# Aromatic rings and charges on a GIY-YIG nuclease

How can one small protein cover greasy side chains while accommodating the charges beside them? This site on a GIY-YIG nuclease family protein from Paenibacillus mixes exposed aromatic rings with arginines and glutamates, and the binder is a helical miniprotein of 87 residues. All structures and changes in binding described here are computational predictions, not experimental observations.

Target sequence: MEQERVIGVYEVTNTKNGRVFVGSSSNMNGAWSRARFELGFGVHPNKELQSDWKTYGADAFEFQVADQLKLKDKLRHDYKDVLDLTGEGEAARKMRDLRKDAIKLEEKWLELLREQGKNVYNK

Starting binder: DEKLDVVERLIDKLPKRKPSLKTRLRMYFSMFKKAYKNGNIEGALKVLENFLILFMEISKENEDDETVEIASEIFDILMDIYDEAVQ

The predicted pose of the binder on its target:
Amino acid sequence: MEQERVIGVYEVTNTKNGRVFVGSSSNMNGAWSRARFELGFGVHPNKELQSDWKTYGADAFEFQVADQLKLKDKLRHDYKDVLDLTGEGEAARKMRDLRKDAIKLEEKWLELLREQGKNVYNK
Amino acid sequence: DEKLDVVERLIDKLPKRKPSLKTRLRMYFSMFKKAYKNGNIEGALKVLENFLILFMEISKENEDDETVEIASEIFDILMDIYDEAVQ
């Protein structure tokens, strides 16, 4: 089950009205499961997405990786390397920088969608 | 299980200035392990829900990136274990 760590931007699309939520993740392989868990439990930070999740149901929504950061070889690890990627040290600091870059990429992706006239959940 | 061991070691990496947080996370982790090993999927889900609530508290009350990062990785691994168990 372990795969390359993917860091980047994802989209959750409401297929019933075309509205899109854009998020970023430093662990893309788990991003959809985490979003579904938050939405299913009723505690997702985006209140409009949470409301539509309840209204349209989980089956109405689709997940897609929209963009990803290009990584050096040392960040292509399974869960066993998470101990090096958290806390103190060069690898952990690099991971924190990559998380910041993913947030910037998310902001860029939001601008692109808004320029295209897409309806987004993000404020 | 190797994933369970990684979670325990992640809890140990939490900043020492947060001893009550470590205790709470160890408690939730112990409850998750017990439910998981007994095949109690509903119990494991309830532990994950409680963990998510704790994570939201951590995110609101702490400016400590290290603590938030560690808690997030713990949650992701437990979710992965749970998702495999319900397949």

Target residues are always identified as such; all others belong to the binder. Initially, binder helix 1 lies against target Tyr79 and Leu83, helix 3 covers target Phe37 and Phe41, and helix 4 runs past target Arg34, Arg96 and Arg99. Each design is built on, and compared with, the current lead, meaning the best design so far.

## Around target Arg34 and Phe37

Q: What do p.Glu49Lys, p.Phe55Glu and p.Ser72Glu do to the starting binder?

A: Predicted affinity increases, and this design becomes the current lead. Phe55 only grazed target Arg34, whereas Glu55 forms a salt bridge with it, a plausible source of the gain, though the three substitutions are not separated. Glu72 keeps a hydrogen bond to that arginine, now involving backbone. Lys49 retains the contact with target Phe41 but leaves target Phe37.

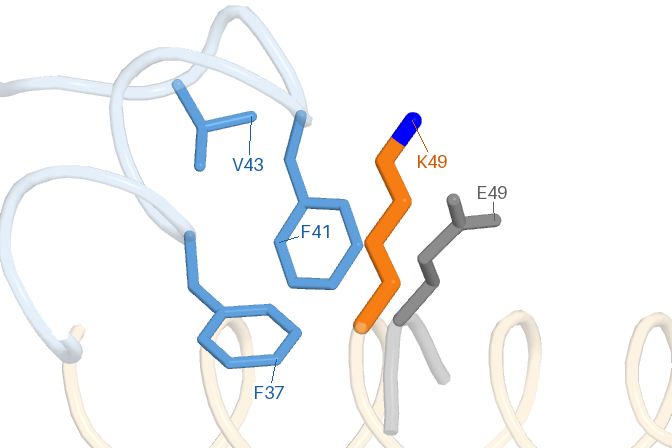
The site of p.Glu49Lys, with the old side chain gray, the new one orange, and target Phe37, Phe41 and Val43 blue. In every panel, a dashed line is a polar contact in that particular model; the text goes by what most predictions agree on, which may be fewer bonds.

Q: How does the lead respond to p.Glu72Arg and p.Phe75Met?

A: Computed binding is about level, so neither is kept. Arg72 preserves the backbone hydrogen bond with target Arg34 but puts positive charge near target Arg99. Met75 gives up the ring's packing on target Arg34 and Phe37. New contacts from Leu10 and Lys13 may compensate.

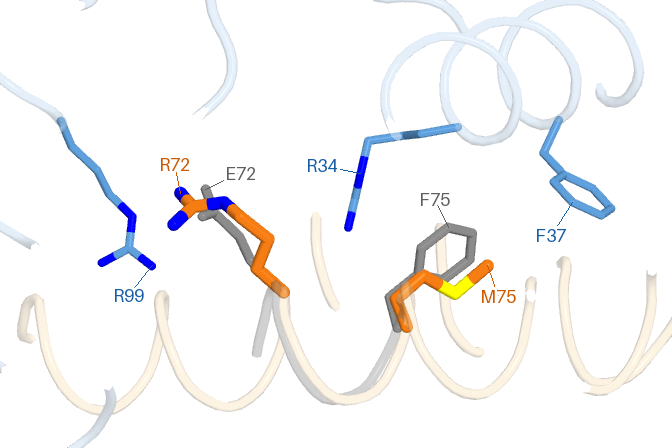
The substitutions p.Glu72Arg and p.Phe75Met beside target Arg34, Phe37 and Arg99.

Q: What follows from p.Lys3Arg and p.Leu48Ile?

A: Predicted affinity hardly moves, and the lead stands. Both substitutions conserve chemistry and partners: residue 3 still rests on target Tyr79, and residue 48 on target Phe37.

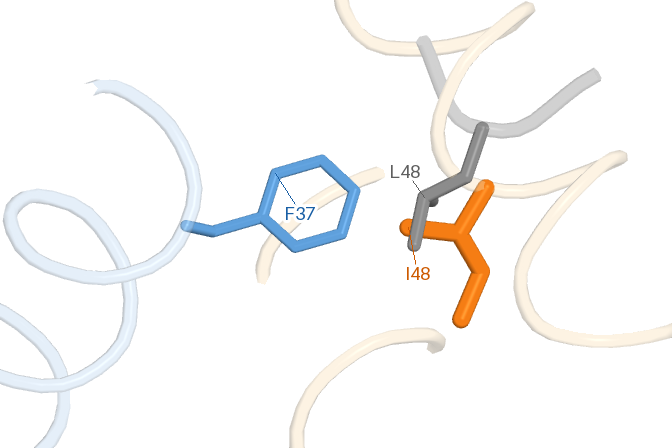
Residue 48 in p.Leu48Ile, next to target Phe37.

## Along helix 4

Q: How does a design with p.Asp65Ser, p.Glu66Met and p.Ile70Ala compare?

A: It roughly ties with the lead by the score and is set aside. Met66 removes a negative charge near target Glu88 and packs against that residue and target Gly87. However, Ser65 loosens the contact with target Arg96, and Ala70 loses a faint one with target Thr86, so small gains and losses may cancel.

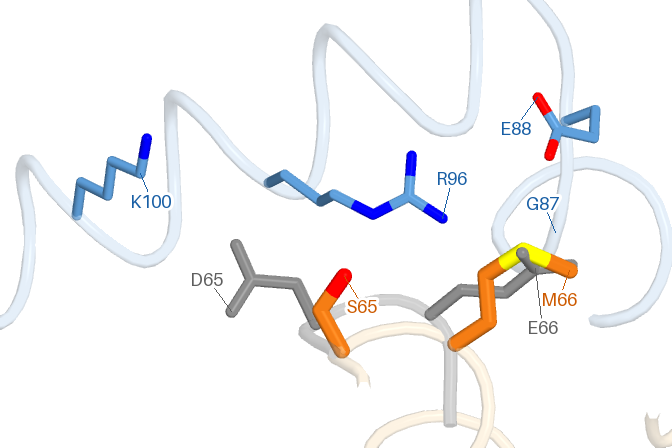
The substitutions p.Glu66Met and p.Asp65Ser with target Gly87, Glu88, Arg96 and Lys100.

Q: What is the effect of p.Asp65Leu and p.Asp83Asn?

A: The pair is predicted to stabilize the complex, and both are carried forward. Asn83 stays against target Phe37 and adds a hydrogen bond to target Ser33; a neutral amide may suit the ring's neighborhood better than a carboxylate. Leu65 only brushes target Arg96, where aspartate had packed, so its contacts offer no clear explanation.

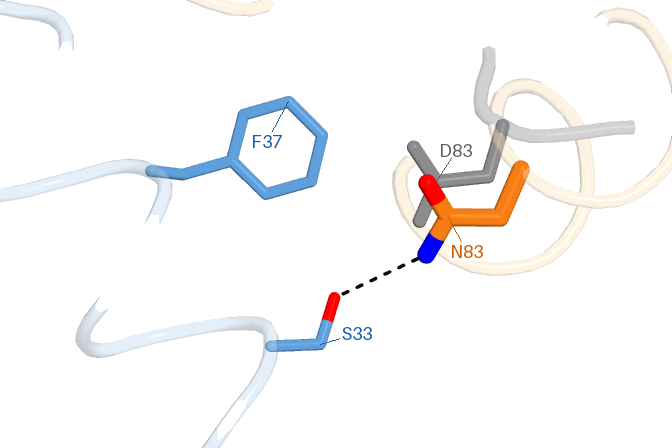
Residue 83 in p.Asp83Asn, near target Ser33 and Phe37.

Q: What happens with p.Glu72Leu, p.Tyr82His and p.Asn83Arg?

A: Computed binding goes down sharply, and the design is dropped. No reliable pose emerges, so only the old contacts can be read. In the lead, Glu72 bonds with target Arg34 and Arg99, Tyr82 touches target Phe37, and Asn83 bonds to target Ser33. Disturbing all three may be too much.

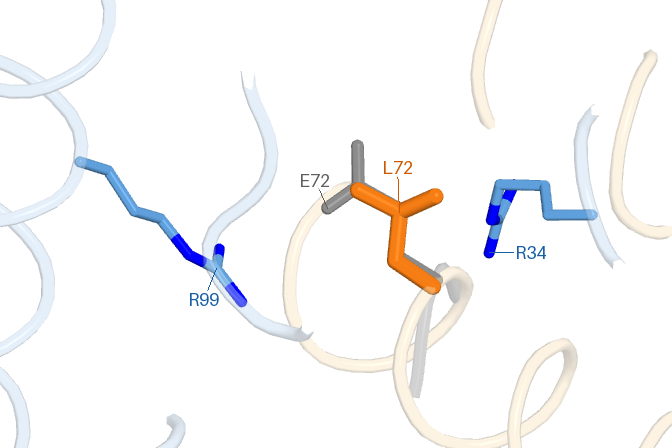
The substitution p.Glu72Leu overlaid on the earlier pose, with target Arg34 and Arg99.

## Helices 1 and 4 around the target's Gly87 loop

Q: Where do p.Leu10Tyr, p.Glu69Tyr and p.Tyr82Arg leave the binder?

A: It is far inferior by the score, and the lead is unchanged. Tyr69 trades glutamate's salt bridges with target Arg96 and Arg99 for packing on target Val82, Ala92 and Met95. Tyr10 keeps target Leu83 but loses target Val82, while Arg82 finds no lasting partner. Glu2 and Lys3 also release target Tyr79, suggesting that the bulkier rings disturb the seating of helix 1.

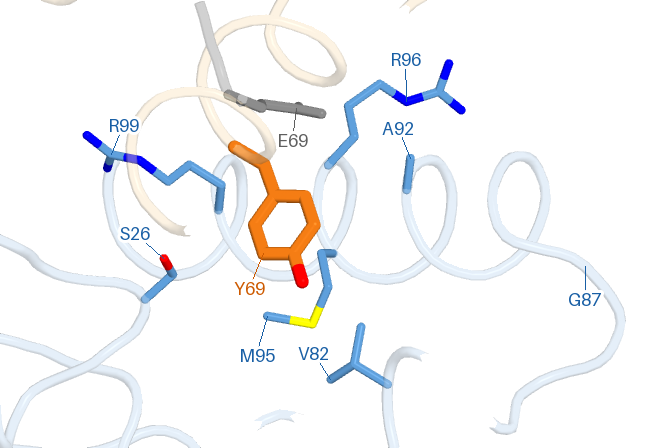
The substitution p.Glu69Tyr amid target Val82, Ala92, Met95, Arg96 and Arg99.

Q: What comes of the charge reversals p.Lys13Glu and p.Glu55Arg?

A: Predicted affinity decreases steeply, so both are discarded. Arg55 bridges to target Glu38, but now faces target Arg34 with a like charge. Glu13 exchanges lysine's hydrogen bonds to the backbone of target Leu83 and Thr86 for one to target Gly89. Leu45 and Leu48 lose target Phe37. Either reversal could be responsible.

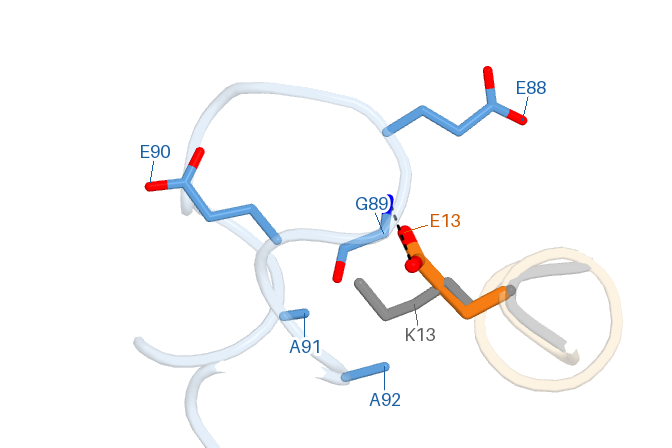
The substitution p.Lys13Glu by target Glu88, Gly89 and Glu90, with the old binder overlaid on the new pose.

Q: How do p.Glu69Val and p.Phe75Tyr fare?

A: They are predicted to destabilize the complex greatly and are not adopted. Short, branched Val69 touches target Met95 and Arg99 but loses target Arg96 and both salt bridges. Tyr75 holds target Arg34 without target Phe37, and neighboring Asp76 loses its hydrogen bond to target Asn27. The added hydroxyl may fit poorly here.

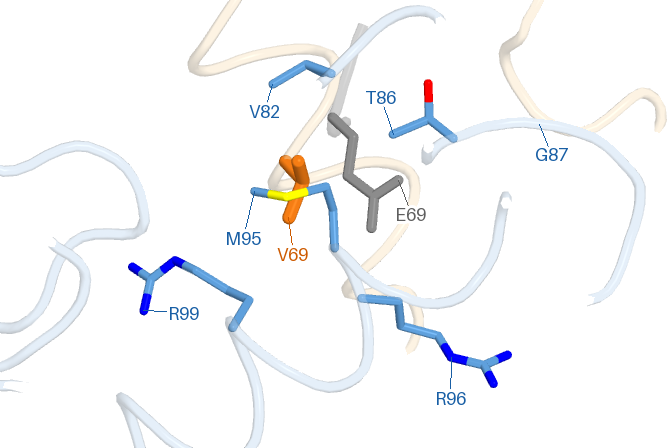
Residue 69 in p.Glu69Val, with target Met95, Arg96 and Arg99.

## Across the three contacting helices

Q: What results from p.Leu10Ile, p.Lys49His and p.Ile77Glu?

A: Computed binding goes down a long way, leaving the lead in place. The binder shifts, with His49 moving from target Phe41 to target Phe37 and Glu38, hydrogen bonding to the latter. Ile10 no longer holds target Val82 or Leu83, and both residue 77 and Glu2 lose target Tyr79. One new bond apparently cannot replace this hydrophobic packing.

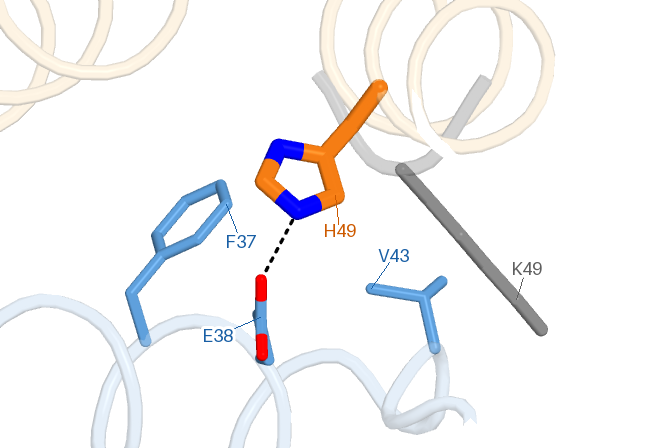
The substitution p.Lys49His near target Phe37, Glu38 and Val43, with the old binder overlaid on the new pose.

Q: What do p.Lys3Ile, p.Lys13Tyr and p.Met56Phe bring?

A: Predicted affinity decreases markedly, and none is retained. Phe56 extends from target Val43 to target Glu38 and Pro45. Tyr13 lies on target Leu85, Gly89 and Ala92, bonding to the target Gly89 backbone in place of lysine's partners. Ile3 scarcely reaches target Tyr79. The added packing may not repay what the two lysines provided.

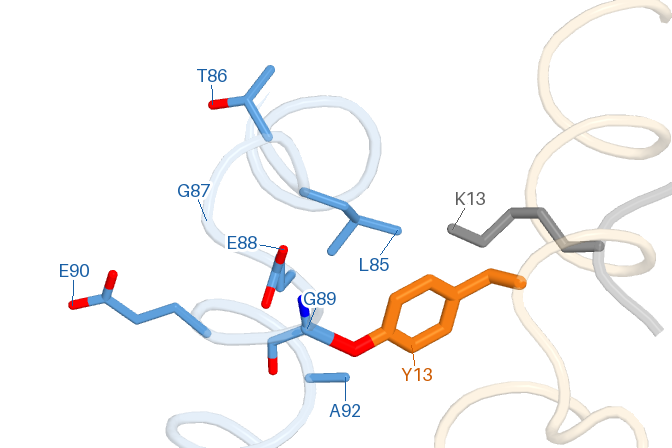
Residue 13 in p.Lys13Tyr, against target Leu85, Gly89 and Ala92.

Q: What is the outcome of p.Glu69Met and p.Met79Leu?

A: This design is superior by the score and becomes the current lead. Met69 gives up two salt bridges, yet still packs on target Arg96 and Arg99 and adds target Met95. A long, flexible chain can probably follow the arginines' hydrocarbon stems as tyrosine and valine do not. Leu79 keeps target Ser33 and Phe37 while leaving target Gly30 and Arg34. Lys49 and Leu52 also gain target Phe37. Neither substitution can be credited alone.

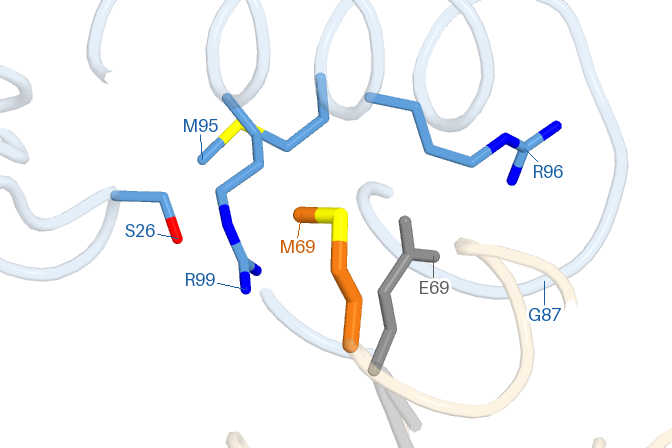
The substitution p.Glu69Met alongside target Met95, Arg96 and Arg99.

## The target's Glu88 and Phe37–Phe41 patch

Q: What changes with p.Leu45Gln and p.Glu66Arg?

A: Computed binding goes down, so the lead stays. Arg66 turns a like-charge approach to target Glu88 into a salt bridge, and Gln45 touches both target Phe37 and Phe41. Yet Lys49 loses the first ring and Ile53 the second. The exposed charge pair may be worth less than that packing.

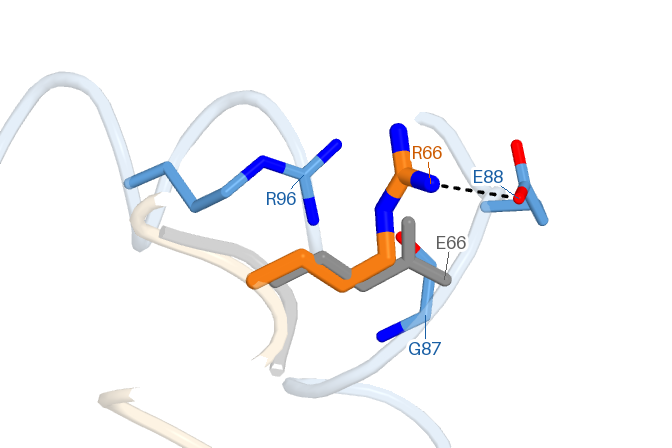
The substitution p.Glu66Arg with target Gly87, Glu88 and Arg96.

Q: What about p.Leu48Met, p.Glu66Arg and p.Tyr82Phe?

A: Together they are predicted to destabilize the complex severely, and they are dropped. Arg66 again bridges to target Glu88, but now leaves target Gly87 and Arg96. Met48 stays on target Phe37, and residue 82 has no stable contact before or after. The same Lys49 and Ile53 contacts vanish, as does Lys13's bond to the target Leu83 backbone, which may contribute.

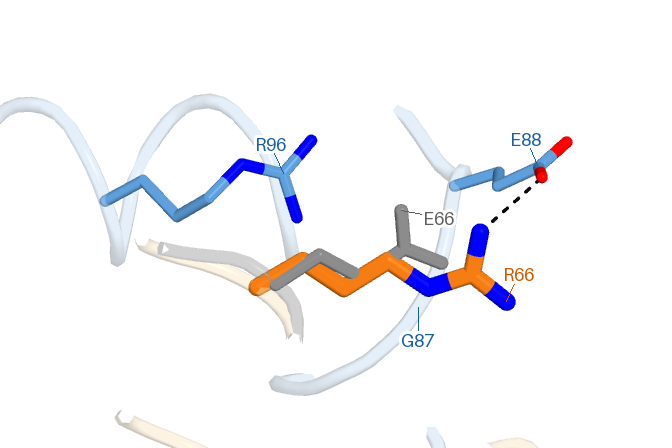
Residue 66 in p.Glu66Arg, near target Gly87, Glu88 and Arg96.

Q: How does the binder do with p.Leu52Met, p.Leu79Ile and p.Asp80Glu?

A: It is inferior by the score, and the lead remains. Met52 adds target Phe41 and Val43 to its partners, Ile79 adds target Arg34, and Glu80 skims target His77 and Tyr79. Meanwhile Leu48 and Lys49 lose target Phe37, and Ile53 loses target Phe41. The new side chains may gain at their neighbors' expense.

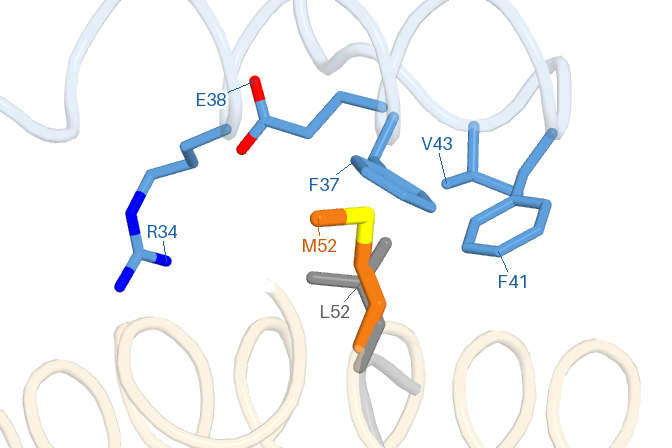
The substitution p.Leu52Met among target Phe37, Glu38, Phe41 and Val43.

Q: What do p.Leu45Val, p.Glu66Leu and p.Phe75Tyr produce?

A: Predicted affinity decreases greatly, and all are left behind. The binder settles differently: Leu66 moves from target Gly87 and Arg96 to target Leu85, Thr86 and Met95, and Val45 from target Phe37 to Phe41. Tyr75 keeps phenylalanine's partners, but Glu2 loses packing on target Tyr79 and Val6 on target Leu83. The displacement probably costs more than the new contacts supply.

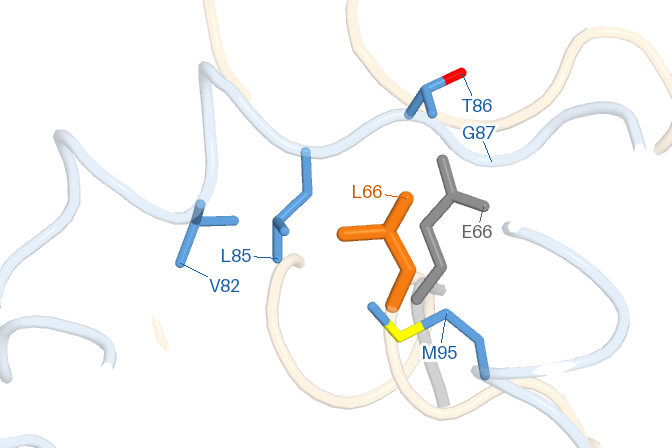
The substitution p.Glu66Leu by target Leu85, Thr86 and Met95, with the old binder overlaid on the new pose.

Q: How do p.Glu73His and p.Leu79Ile affect the complex?

A: Computed binding goes down substantially, and neither is kept. His73 packs on target Val82 and Thr86 but forfeits the salt bridge with target Arg5. Ile79 again adds target Arg34, while helix 3 contacts drift from target Phe37 toward Phe41. The other Ile79 design suffers less, hinting that the lost bridge matters, although its other substitutions differ.

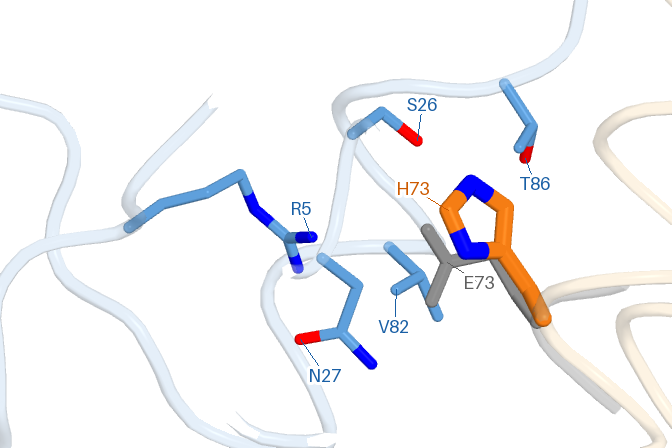
Residue 73 in p.Glu73His, with target Arg5, Val82 and Thr86.

## The whole interface

The best design carries p.Glu49Lys, p.Phe55Glu, p.Asp65Leu, p.Glu69Met, p.Ser72Glu, p.Met79Leu and p.Asp83Asn. Its predicted affinity is far above the starting binder's, and its interface is modelled with confidence.

Final binder: DEKLDVVERLIDKLPKRKPSLKTRLRMYFSMFKKAYKNGNIEGALKVLKNFLILEMEISKENEDLETVMIAEEIFDILLDIYNEAVQ

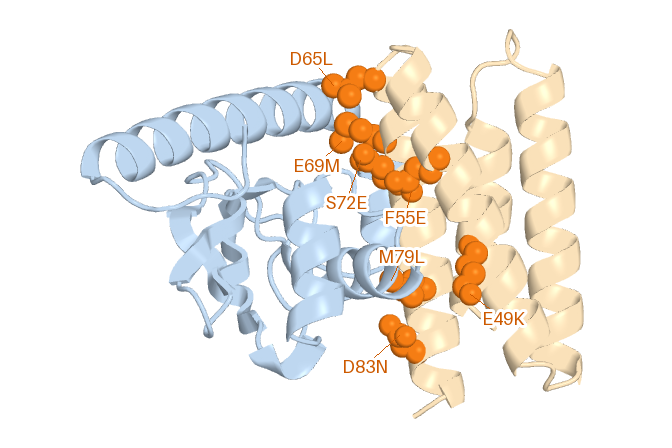
The final complex, with the target pale blue, the binder pale orange and side chains that differ from the start as orange spheres.

The predictions favor a hydrophobic cover for target Phe37 and Phe41, made from Leu45, Leu48, Leu52, Ile53, Phe75, Leu79 and the stem of Lys49. They favor acids around it: Glu55 and Asp76 for target Arg34, Glu72 for target Arg99, and Glu73 for target Arg5. Beside target Met95 and Arg96, they prefer long, flexible Met69, with Leu65 nearby, while neutral Asn83 serves target Ser33. On helix 1, they favor keeping Glu2 and Lys3 against target Tyr79, Leu10 on target Val82 and Leu83, and Lys13 bonded to the target backbone.

Designs fare poorly in the predictions when they replace Leu10 or Lys13, reverse the charge at 55, remove the acid at 73, or introduce Arg66, Tyr69, Val69, Tyr75 or Ile79. Each is tested only in combination, so these are cautions rather than individual verdicts. Above all, the predictions discourage gaining a local contact at the expense of packing on the target's aromatic rings.